# Antibody edits against a Xanthomonadales transcriptional regulator

The target is a transcriptional regulator from Xanthomonadales, possibly a single domain of it: MTNKDSLKKAISLAGGQRRLAAALGIKQPSISEWLKRGQVPVERVARVTQITGMTREELRPDIFGLGEPMDRKRGKAA

The starting antibody Fv, numbered sequentially along each chain, is: VH: QVQLQESGPGLVAPSQSLSITCTVSGFSLTSSHVNWVRQPPGKGLEWLGMIFYDGFTTYNSALKSRLSISKDNSKSQVFLKMNSLHTDDTARYYCARLHTSTLDYWGQGTTLTVSS VL: DIVLTQSPASLSASVGETVTITCRASGNIINNLAWYQQKQGKSPQLLVYYASRLADGVPSRFSGSGSGTQYSLKINSLQPEDFGSYYCQHIYQLPFTFGGGTKLEIK

Backbone model:
Amino acid sequence: MTNKDSLKKAISLAGGQRRLAAALGIKQPSISEWLKRGQVPVERVARVTQITGMTREELRPDIFGLGEPMDRKRGKAA
Amino acid sequence: QVQLQESGPGLVAPSQSLSITCTVSGFSLTSSHVNWVRQPPGKGLEWLGMIFYDGFTTYNSALKSRLSISKDNSKSQVFLKMNSLHTDDTARYYCARLHTSTLDYWGQGTTLTVSS
Amino acid sequence: DIVLTQSPASLSASVGETVTITCRASGNIINNLAWYQQKQGKSPQLLVYYASRLADGVPSRFSGSGSGTQYSLKINSLQPEDFGSYYCQHIYQLPFTFGGGTKLEIK
């Protein structure tokens, strides 16, 4: 997945742009700006993982995943 | 160790209501989402809905008018309620954790039979 | 809603054979597909995630493949413990949906 595809998945799994924005405590136009940039801002990744159940490697593979596909599932701790 | 366990009434008459409890351990309900899935005898899996870490809910659109999911974080319990039961609601009911974009842990399931 | 169409609905095969089951999505799910195994009387267990990644502890005779709308699960050298039911599921967007399942029976 590209960073933009990951952002679209995150929006869907949050229940839409309005709901994602509300969960983050930001205004909805900020999510539209993220779509224009094609990524979740790195400072928001931790909260977006909690909201969506996605991993940080999925949200920003360019930063956390070295740009390669995930090879195996990890991090099953609570 | 992550565990989920369902408990419910077993047998219920048509038109009445169902309440099933999912008790979790090894993780916090404030850090993960919990899904409900059912399986009629001899048939496939049907997603019913999900409760988010923060209590927001989403449902299968075909069943939404009859479903309610809630939770008690301090008791580590998630509740599924279904109203106006039909015999078609006879199934095994599972709860499962959504974590890392998968349903990685499932309960053993509890069977509901709806019979007059 | 994204519909997953799984085929075949049932399959009989002998120990040592190779089988393939398929899952077609009604829209592009960008490899956000999981495969689950369910043995008789048991809960589903995760086999494959992100279309092709094996979950921990899953034997290498299992493999997932595909992209876009077409996905497959292949089981090489079938073992007696592999019979049961197999389900695909997408975790791309809400609502989540499952395929109709494939019952694998050993001849």
């Amino acid at each position: 997945m590209t960073n933009k595809d990951s952002l679209k998945k995150a929006i869907s799994l949050a229940g839409g742009q309005r709901r994602l924005a509300a969960a983050l405590g930001i205004k909805q136009p900020s999510i539209s700006e993220w779509l224009k940039r094609g990524q979740v801002p790195v400072e928001r990744v931790a909260r977006v993982t909690q909201i969506t159940g996605m991993t940080r490697e999925e949200l920003r593979p360019d930063i956390f995943g070295l740009g390669e596909p995930m090879d195996r599932k990890r991090g099953k701790a609570a | 160790q992550v565990q989920l366990q369902e408990s419910g009434p077993g047998l219920v008459a048509p038109s009445q209501s169902l309440s099933i409890t999912c008790t979790v351990s090894g993780f916090s309900l404030t850090s993960s989402h919990v899904n409900w899935v059912r399986q009629p005898p001899g048939k496939g899996l049907e997603w019913l809905g999900m409760i988010f870490y923060d209590g927001f809910t989403t449902y299968n659109s075909a069943l939404k008018s009859r479903l309610s999911i809630s939770k008690d974080n301090s008791k580590s319990q998630v509740f599924l309620k279904m109203n106006s039961l039909h015999t078609d609601d006879t199934a095994r009911y599972y709860c499962a954790r959504l974590h890392t974009s998968t349903l990685d842990y499932w309960g053993q399931g509890t069977t509901l039979t709806v019979s007059s | 809603d994204i519909v997953l169409t799984q085929s075949p609905a049932s399959l009989s095969a002998s120990v040592g054979e190779t089988v393939t089951i398929t899952c077609r999505a009604s829209g592009n799910i960008i490899n956000n597909l999981a495969w689950y195994q369910q043995k008789q009387g048991k809960s589903p267990q995760l086999l494959v995630y992100y279309a092709s990644r094996l979950a921990d502890g899953v034997p290498s005779r299992f493999s997932g493949s595909g992209s876009g709308t077409q996905y497959s699960l292949k089981i090489n050298s079938l073992q007696p413990e592999d019979f049961g039911s197999y389900y695909c599921q997408h975790i791309y967007q809400l609502p989540f949906t499952f395929g109709g399942g494939t019952k694998l029976e050993i001849k």

All structures and effects on binding here are a model's predictions, not measurements.

## Heavy S28V / light Y50H

Per the model, binding after heavy S28V / light Y50H moves downward relative to the running best, here the starting design. In CDR-L2, light Tyr50 lies against target Met1 and hydrogen-bonds to its backbone. The smaller histidine instead packs and hydrogen-bonds with target Glu58, and the pose shifts. Heavy position 28 has no lasting contact either way. The exchange of partners may be the cost, but the edits are not separated, and both are dropped.

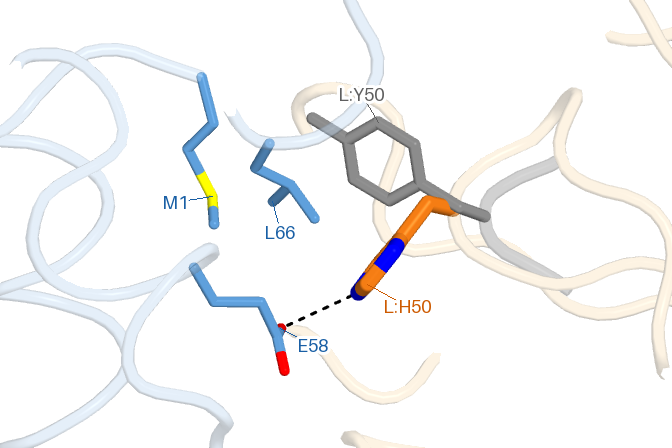
Light Y50H with target Met1, Glu58 and Leu66, showing the old side chain in gray, the new in orange and target residues in blue. Throughout, dashed lines are the polar contacts of just the one model drawn; the description keeps to bonds found in a majority of the models.

## Heavy F56I

Engineered into the running best, heavy F56I is predicted to loosen binding greatly. Heavy Phe56, in CDR-H2, rests on target Arg19, whereas the mutant cannot be placed on the target with confidence. An aromatic ring offers arginine a flat face and the chance of a cation–π interaction, which branched isoleucine presumably cannot replace. Phe56 stays.

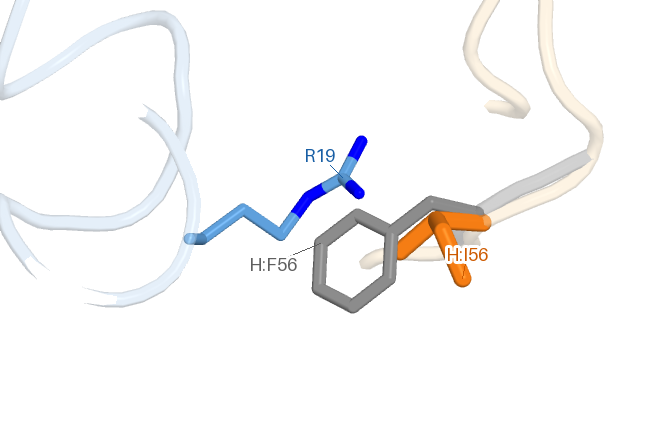
Heavy F56I, laid onto the earlier design's pose, with target Arg19.

## Heavy G26D/F27Y

With heavy G26D/F27Y, predicted binding holds steady. Neither CDR-H1 position engages the target consistently before or after, so the added charge and hydroxyl appear to have no partner. The running best is unchanged.

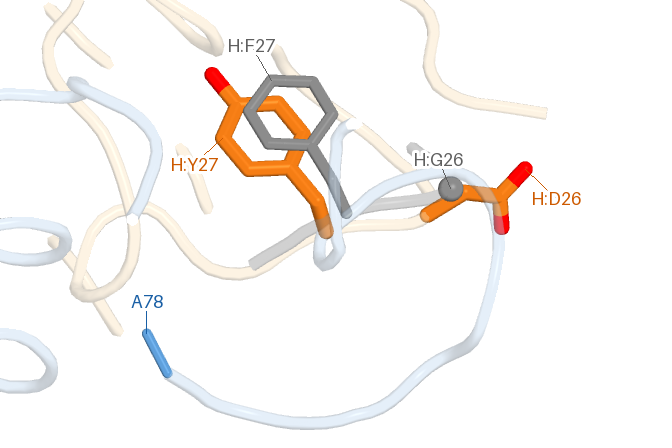
Heavy G26D/F27Y with target Ala78.

## Light Y92F

The computed verdict on light Y92F is a gain, and this mutant becomes the running best. Both rings pack against target Lys9 from CDR-L3, though the pose shifts. Phenylalanine keeps a surface for the lysine's hydrocarbon stem while shedding a hydroxyl that makes no steady bond to the target. That may ease burial, although the contacts alone do not explain the gain.

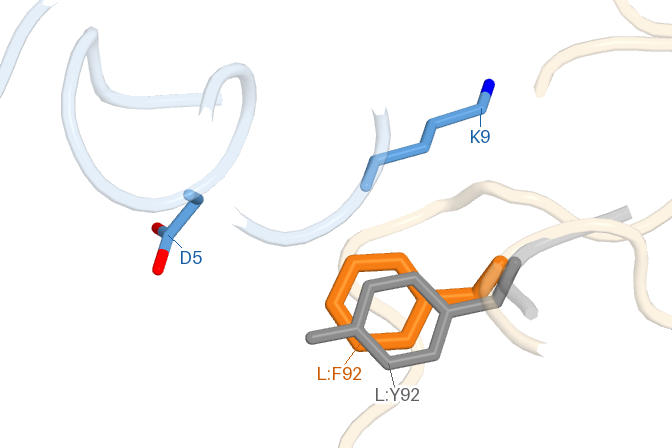
Light Y92F with target Asp5 and Lys9.

## Light Y49E/F96L

Light Y49E/F96L moves modelled binding neither up nor down. Framework position 49, previously out of contact, gains a salt bridge to Arg72 near the target's C-terminus. In CDR-L3, shrinking Phe96 to leucine gives up packing on target Leu13, but light Ile91 now packs there and makes a backbone hydrogen bond to target Lys9. Gains and losses may cancel, and neither edit is kept.

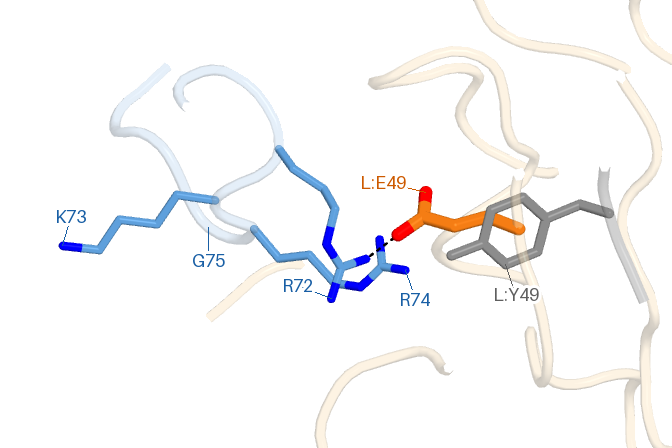
Light Y49E with target Arg72, Lys73, Arg74 and Gly75.

## Heavy L98M/S101G

Introducing heavy L98M/S101G sharply weakens predicted binding and leaves the pose uncertain. Both sit in CDR-H3, where Leu98 only grazes target Thr52. Ser101 hydrogen-bonds to target Lys9 and Glu58 and pairs backbone to backbone with target Gly53. Glycine removes the hydroxyl and makes the loop more flexible, so it is the likelier cause, though methionine may contribute. Both edits are discarded.

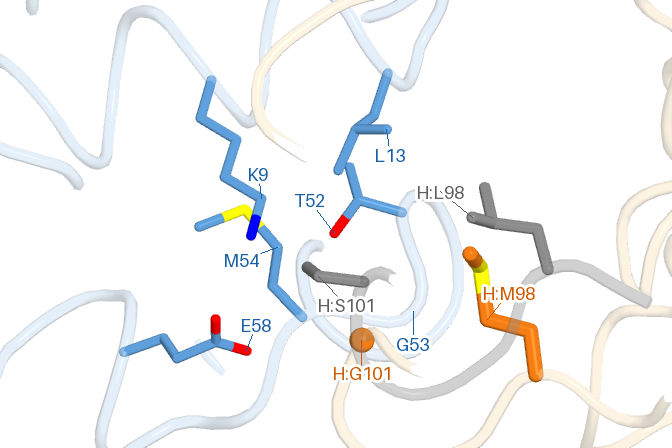
Heavy L98M/S101G with target Lys9, Thr52, Gly53 and Glu58.

## Heavy T100G / light L94M

For heavy T100G / light L94M, predicted binding deteriorates. Glycine in CDR-H3 keeps the backbone bond to target Gly53 but loses threonine's packing on target Thr55. Methionine in CDR-L3 keeps leucine's backbone bond to target Ser12. The pose shifts, and the cost cannot be assigned to either edit from this mutant, which is set aside.

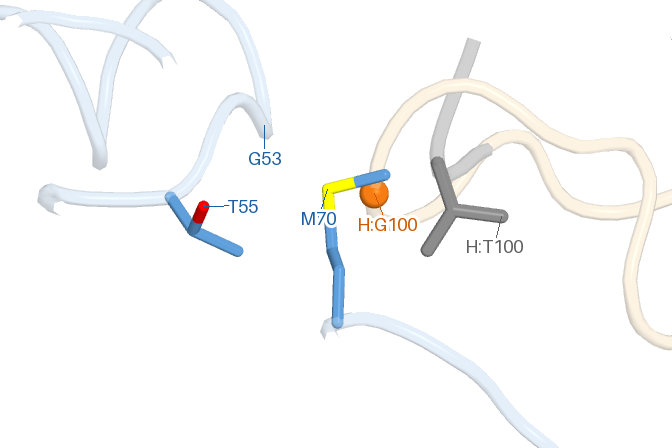
Heavy T100G with target Gly53, Thr55 and Met70.

## Heavy T58F / light Q93N

The model's verdict on heavy T58F / light Q93N is a large loss, with no reliable placement on the target. Heavy Thr58, in CDR-H2, has no regular target contact, and light Gln93, in CDR-L3, only brushes target Ser12. Such sparse contacts do not explain the result, although a bulky ring at 58 could disturb its neighbours. Neither edit is retained.

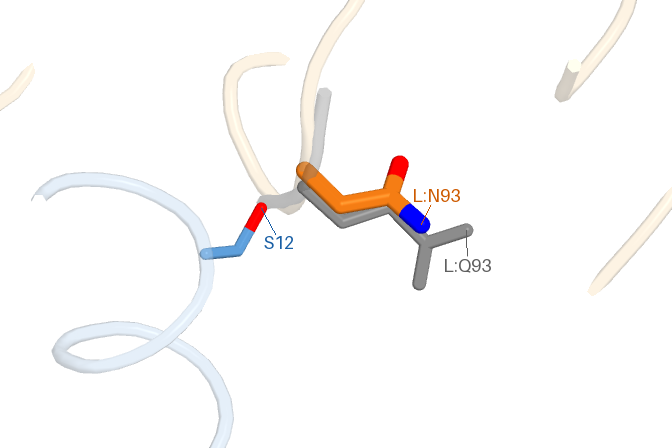
Light Q93N with target Ser12.

## Heavy F56Y/T58F

Per the model, heavy F56Y/T58F sends binding steeply downward. Tyr56 still packs on target Arg19, Phe58 finds no steady partner, and light Ile91 gains a backbone bond to target Lys9. Nothing there accounts for the drop. T58F is shared with the previous mutant, which makes it a suspect, and the pair is rejected.

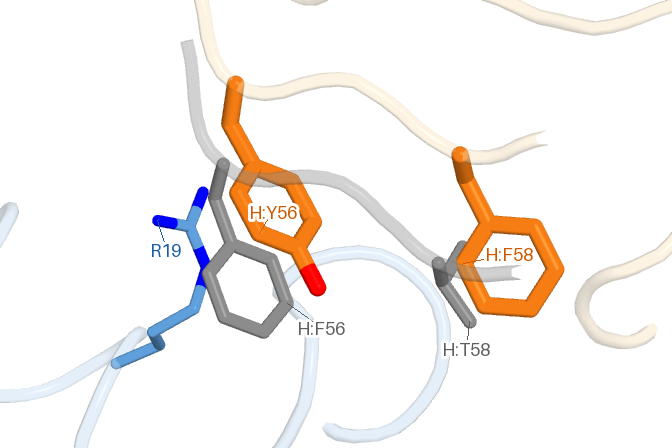
Heavy F56Y/T58F with target Arg19.

## Heavy T58F / light L94M

Built into the running best, heavy T58F / light L94M is expected to loosen binding. Phe58 again stays clear of the target. Light Met94 loses the backbone bond to target Ser12 and merely skims Ser12 and Leu13, perhaps because its flexible side chain seats the loop differently. Each edit has appeared only in losing mutants, though never alone, and neither is carried forward.

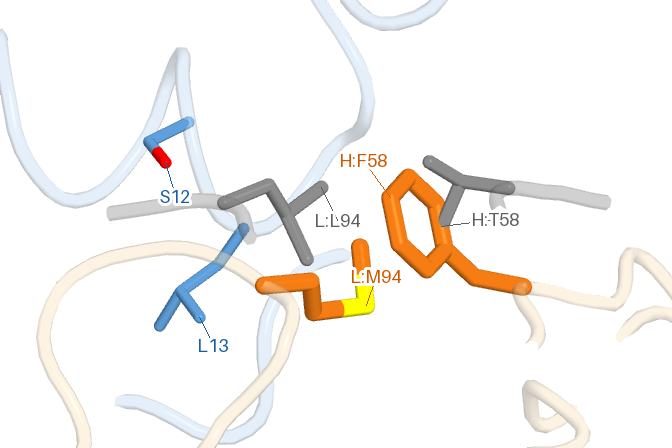
Heavy T58F / light L94M with target Ser12 and Leu13.

## Heavy H99K / light I30S

With heavy H99K / light I30S, predicted binding improves, giving a new running best. In CDR-L1, Ser30 keeps isoleucine's packing on target Met1 and Asp5 and adds a hydrogen bond to Asp5. The pose shifts, and light Phe92 also comes to rest on Asp5. Heavy position 99, in CDR-H3, only grazes target Gly53 as either residue. A hydroxyl plausibly suits the carboxylate better than a hydrocarbon does, but the gain belongs to the pair.

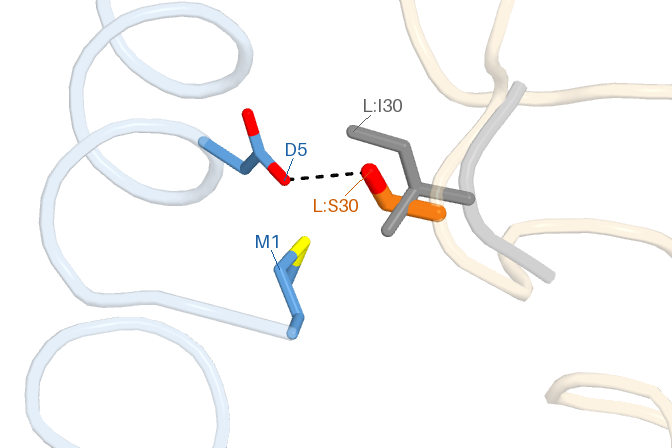
Light I30S with target Met1 and Asp5.

## Heavy F56Y/L103F

Heavy F56Y/L103F earns a predicted gain, and both edits join the running best. Tyr56 preserves the aromatic packing on target Arg19, while position 103 in CDR-H3 remains out of steady contact. Light Tyr50 leaves target Met1 to pack and hydrogen-bond with Glu58. Phe103 may act indirectly on the loops, but neither edit is isolated. Since Tyr56 is accommodated here, suspicion for the F56Y/T58F loss falls further on T58F.

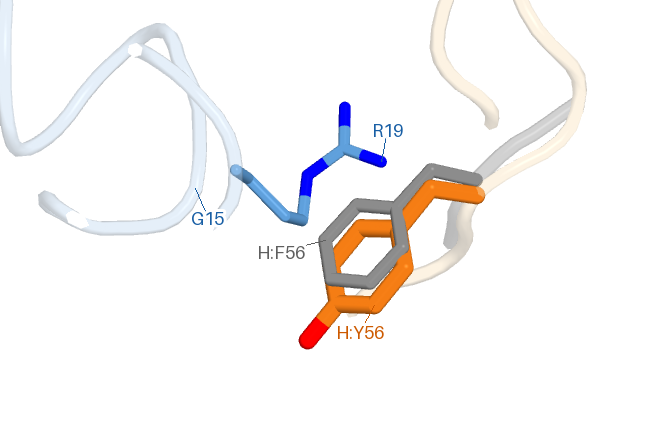
Heavy F56Y with target Gly15 and Arg19.

## Heavy H33P / light F92K

Modelled binding falls far after heavy H33P / light F92K, and no dependable pose emerges. Heavy His33, in CDR-H1, hydrogen-bonds to the backbone of target Ile51, and proline has no donor to offer. Light Phe92 by now packs on target Met1, Asp5, Lys8 and Lys9, so lysine would remove the ring and bring positive charge beside two target lysines. Either could be damaging, and both are dropped.

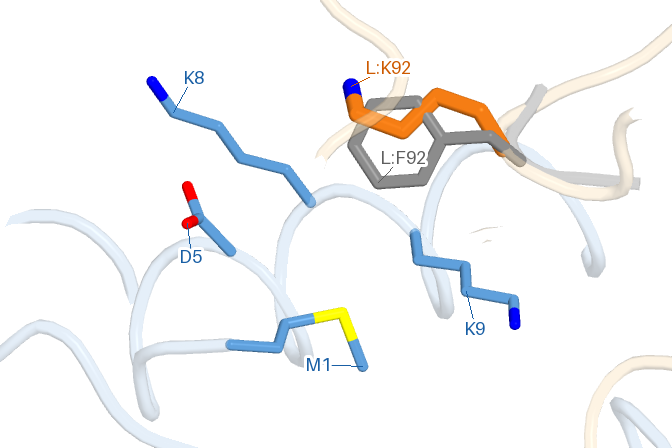
Light F92K with target Met1, Asp5, Lys8 and Lys9.

## Heavy H33P/Y53I

Placed in the running best, heavy H33P/Y53I loosens predicted binding severely. Pro33 loses the bond to target Ile51 and only brushes Gln50 and Ile51. In CDR-H2, Ile53 packs on both, where tyrosine packs on Ile51. Light Ser30 also loses its hold on target Met1 and Asp5, suggesting a disturbance that spreads across the interface. The mutant is discarded.

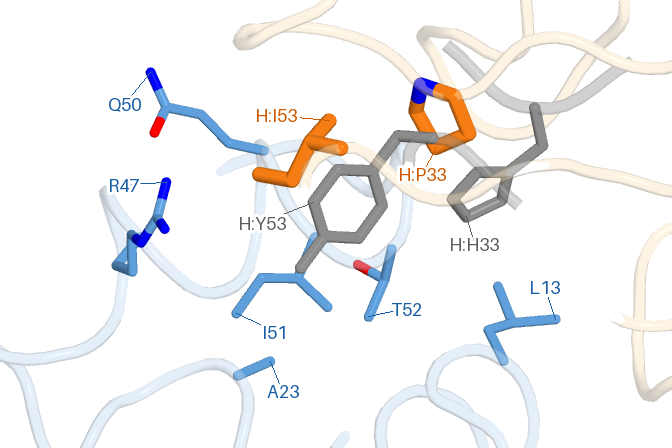
Heavy H33P/Y53I with target Gln50, Ile51 and their neighbours.

## Heavy S101F

Under heavy S101F, computed binding deteriorates sharply. The ring packs on target Glu58, but serine's hydrogen bonds to target Lys9, Glu58 and Gly53 all vanish. Light Tyr50 also leaves Glu58 and bonds again to the Met1 backbone. Together with the earlier glycine mutant, this suggests that the site needs a small hydroxyl side chain between its charged partners. Ser101 stays.

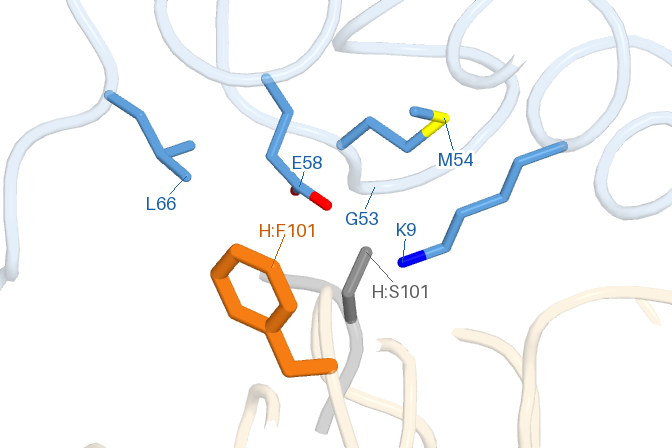
Heavy S101F with target Lys9, Gly53 and Glu58.

## Heavy Y53I

The predicted verdict on heavy Y53I alone is a loss, so tyrosine remains. Isoleucine gives up the packing on target Ile51 and makes only glancing contact with Gln50, probably lacking the ring's reach and breadth. The drop is smaller than for H33P/Y53I, implying that proline adds damage of its own.

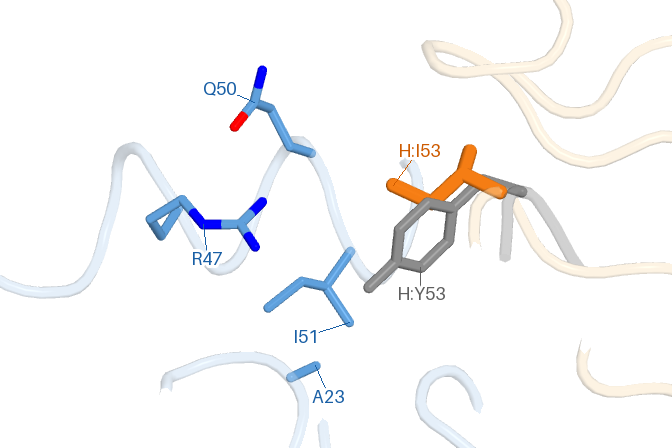
Heavy Y53I with target Ala23, Arg47, Gln50 and Ile51.

## Heavy Y56R / light S52D

Per the model, binding drops steeply after heavy Y56R / light S52D, and the complex has no trustworthy pose. Light Ser52, in CDR-L2, has no steady contact to lose. Heavy Arg56 would replace the ring on target Arg19 with a like charge. That fits the F56I result, though the aspartate's share is unknown. Neither edit is kept.

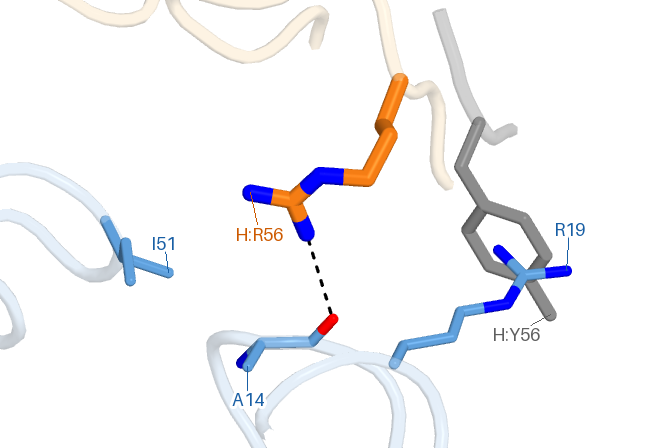
Heavy Y56R with target Ala14, Arg19 and Ile51.

## Heavy T100G

Engineered in alone, heavy T100G preserves predicted binding and is not adopted. The backbone bond to target Gly53 survives while packing on Thr55 disappears. Light Tyr50 switches from target Glu58 to Met1, and light Arg53 packs on target Leu66. The threonine side chain thus seems dispensable here. This points toward light L94M in the earlier T100G pairing, although the running best has since changed.

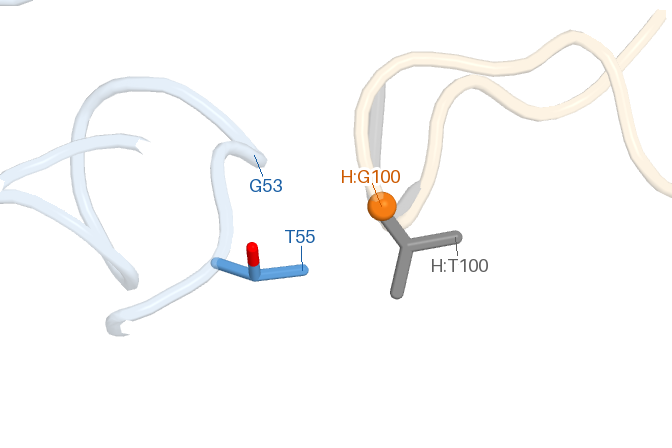
Heavy T100G with target Gly53 and Thr55.

## The final design and what the target wants

The best design overall carries heavy F56Y/H99K/L103F and light I30S/Y92F. Its predicted binding is far better than the start's, with moderate confidence in the interface.

Its sequence is: VH: QVQLQESGPGLVAPSQSLSITCTVSGFSLTSSHVNWVRQPPGKGLEWLGMIFYDGYTTYNSALKSRLSISKDNSKSQVFLKMNSLHTDDTARYYCARLKTSTFDYWGQGTTLTVSS VL: DIVLTQSPASLSASVGETVTITCRASGNISNNLAWYQQKQGKSPQLLVYYASRLADGVPSRFSGSGSGTQYSLKINSLQPEDFGSYYCQHIFQLPFTFGGGTKLEIK

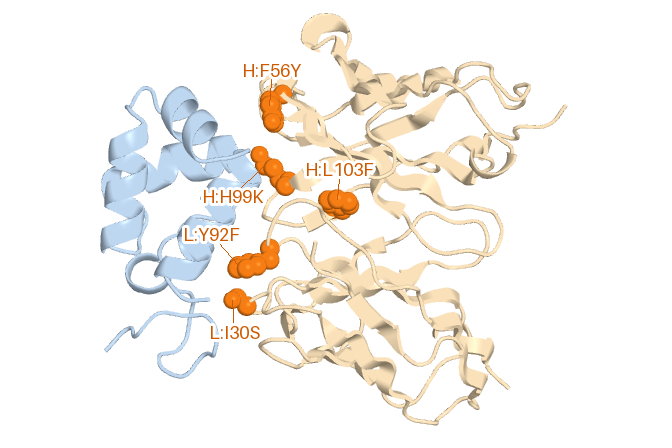
The final complex, with the target in pale blue, the binder in pale orange and side chains that differ from the start as orange spheres.

The predictions favor aromatic rings against the target's helices: phenylalanine or tyrosine at heavy 56 on Arg19, tyrosine at heavy 53 on Ile51, and phenylalanine at light 92 across Asp5, Lys8 and Lys9. Heavy Phe52 and light Phe96 cover target Leu13, although a mutant lacking the latter ring holds level.

They also favor well-placed polar groups: heavy Ser101 between target Lys9 and Glu58, heavy His33 at the Ile51 backbone and, as part of a paired gain, light Ser30 at Asp5. Heavy Asp54 forms a salt bridge with target Arg19 and light Asn32 hydrogen-bonds to Lys9, but neither is varied. Heavy 100 and light 94 bond through their backbones, to target Gly53 and Ser12 respectively. Glycine is tolerated at the first, while leucine looks safer than methionine at the second.

The clearest predicted penalties come from isoleucine at heavy 53 or 56 and phenylalanine at heavy 101. Paired edits also argue against proline at heavy 33, phenylalanine at heavy 58, glycine at heavy 101, and positive charge at heavy 56 or light 92, where the target already presents its own.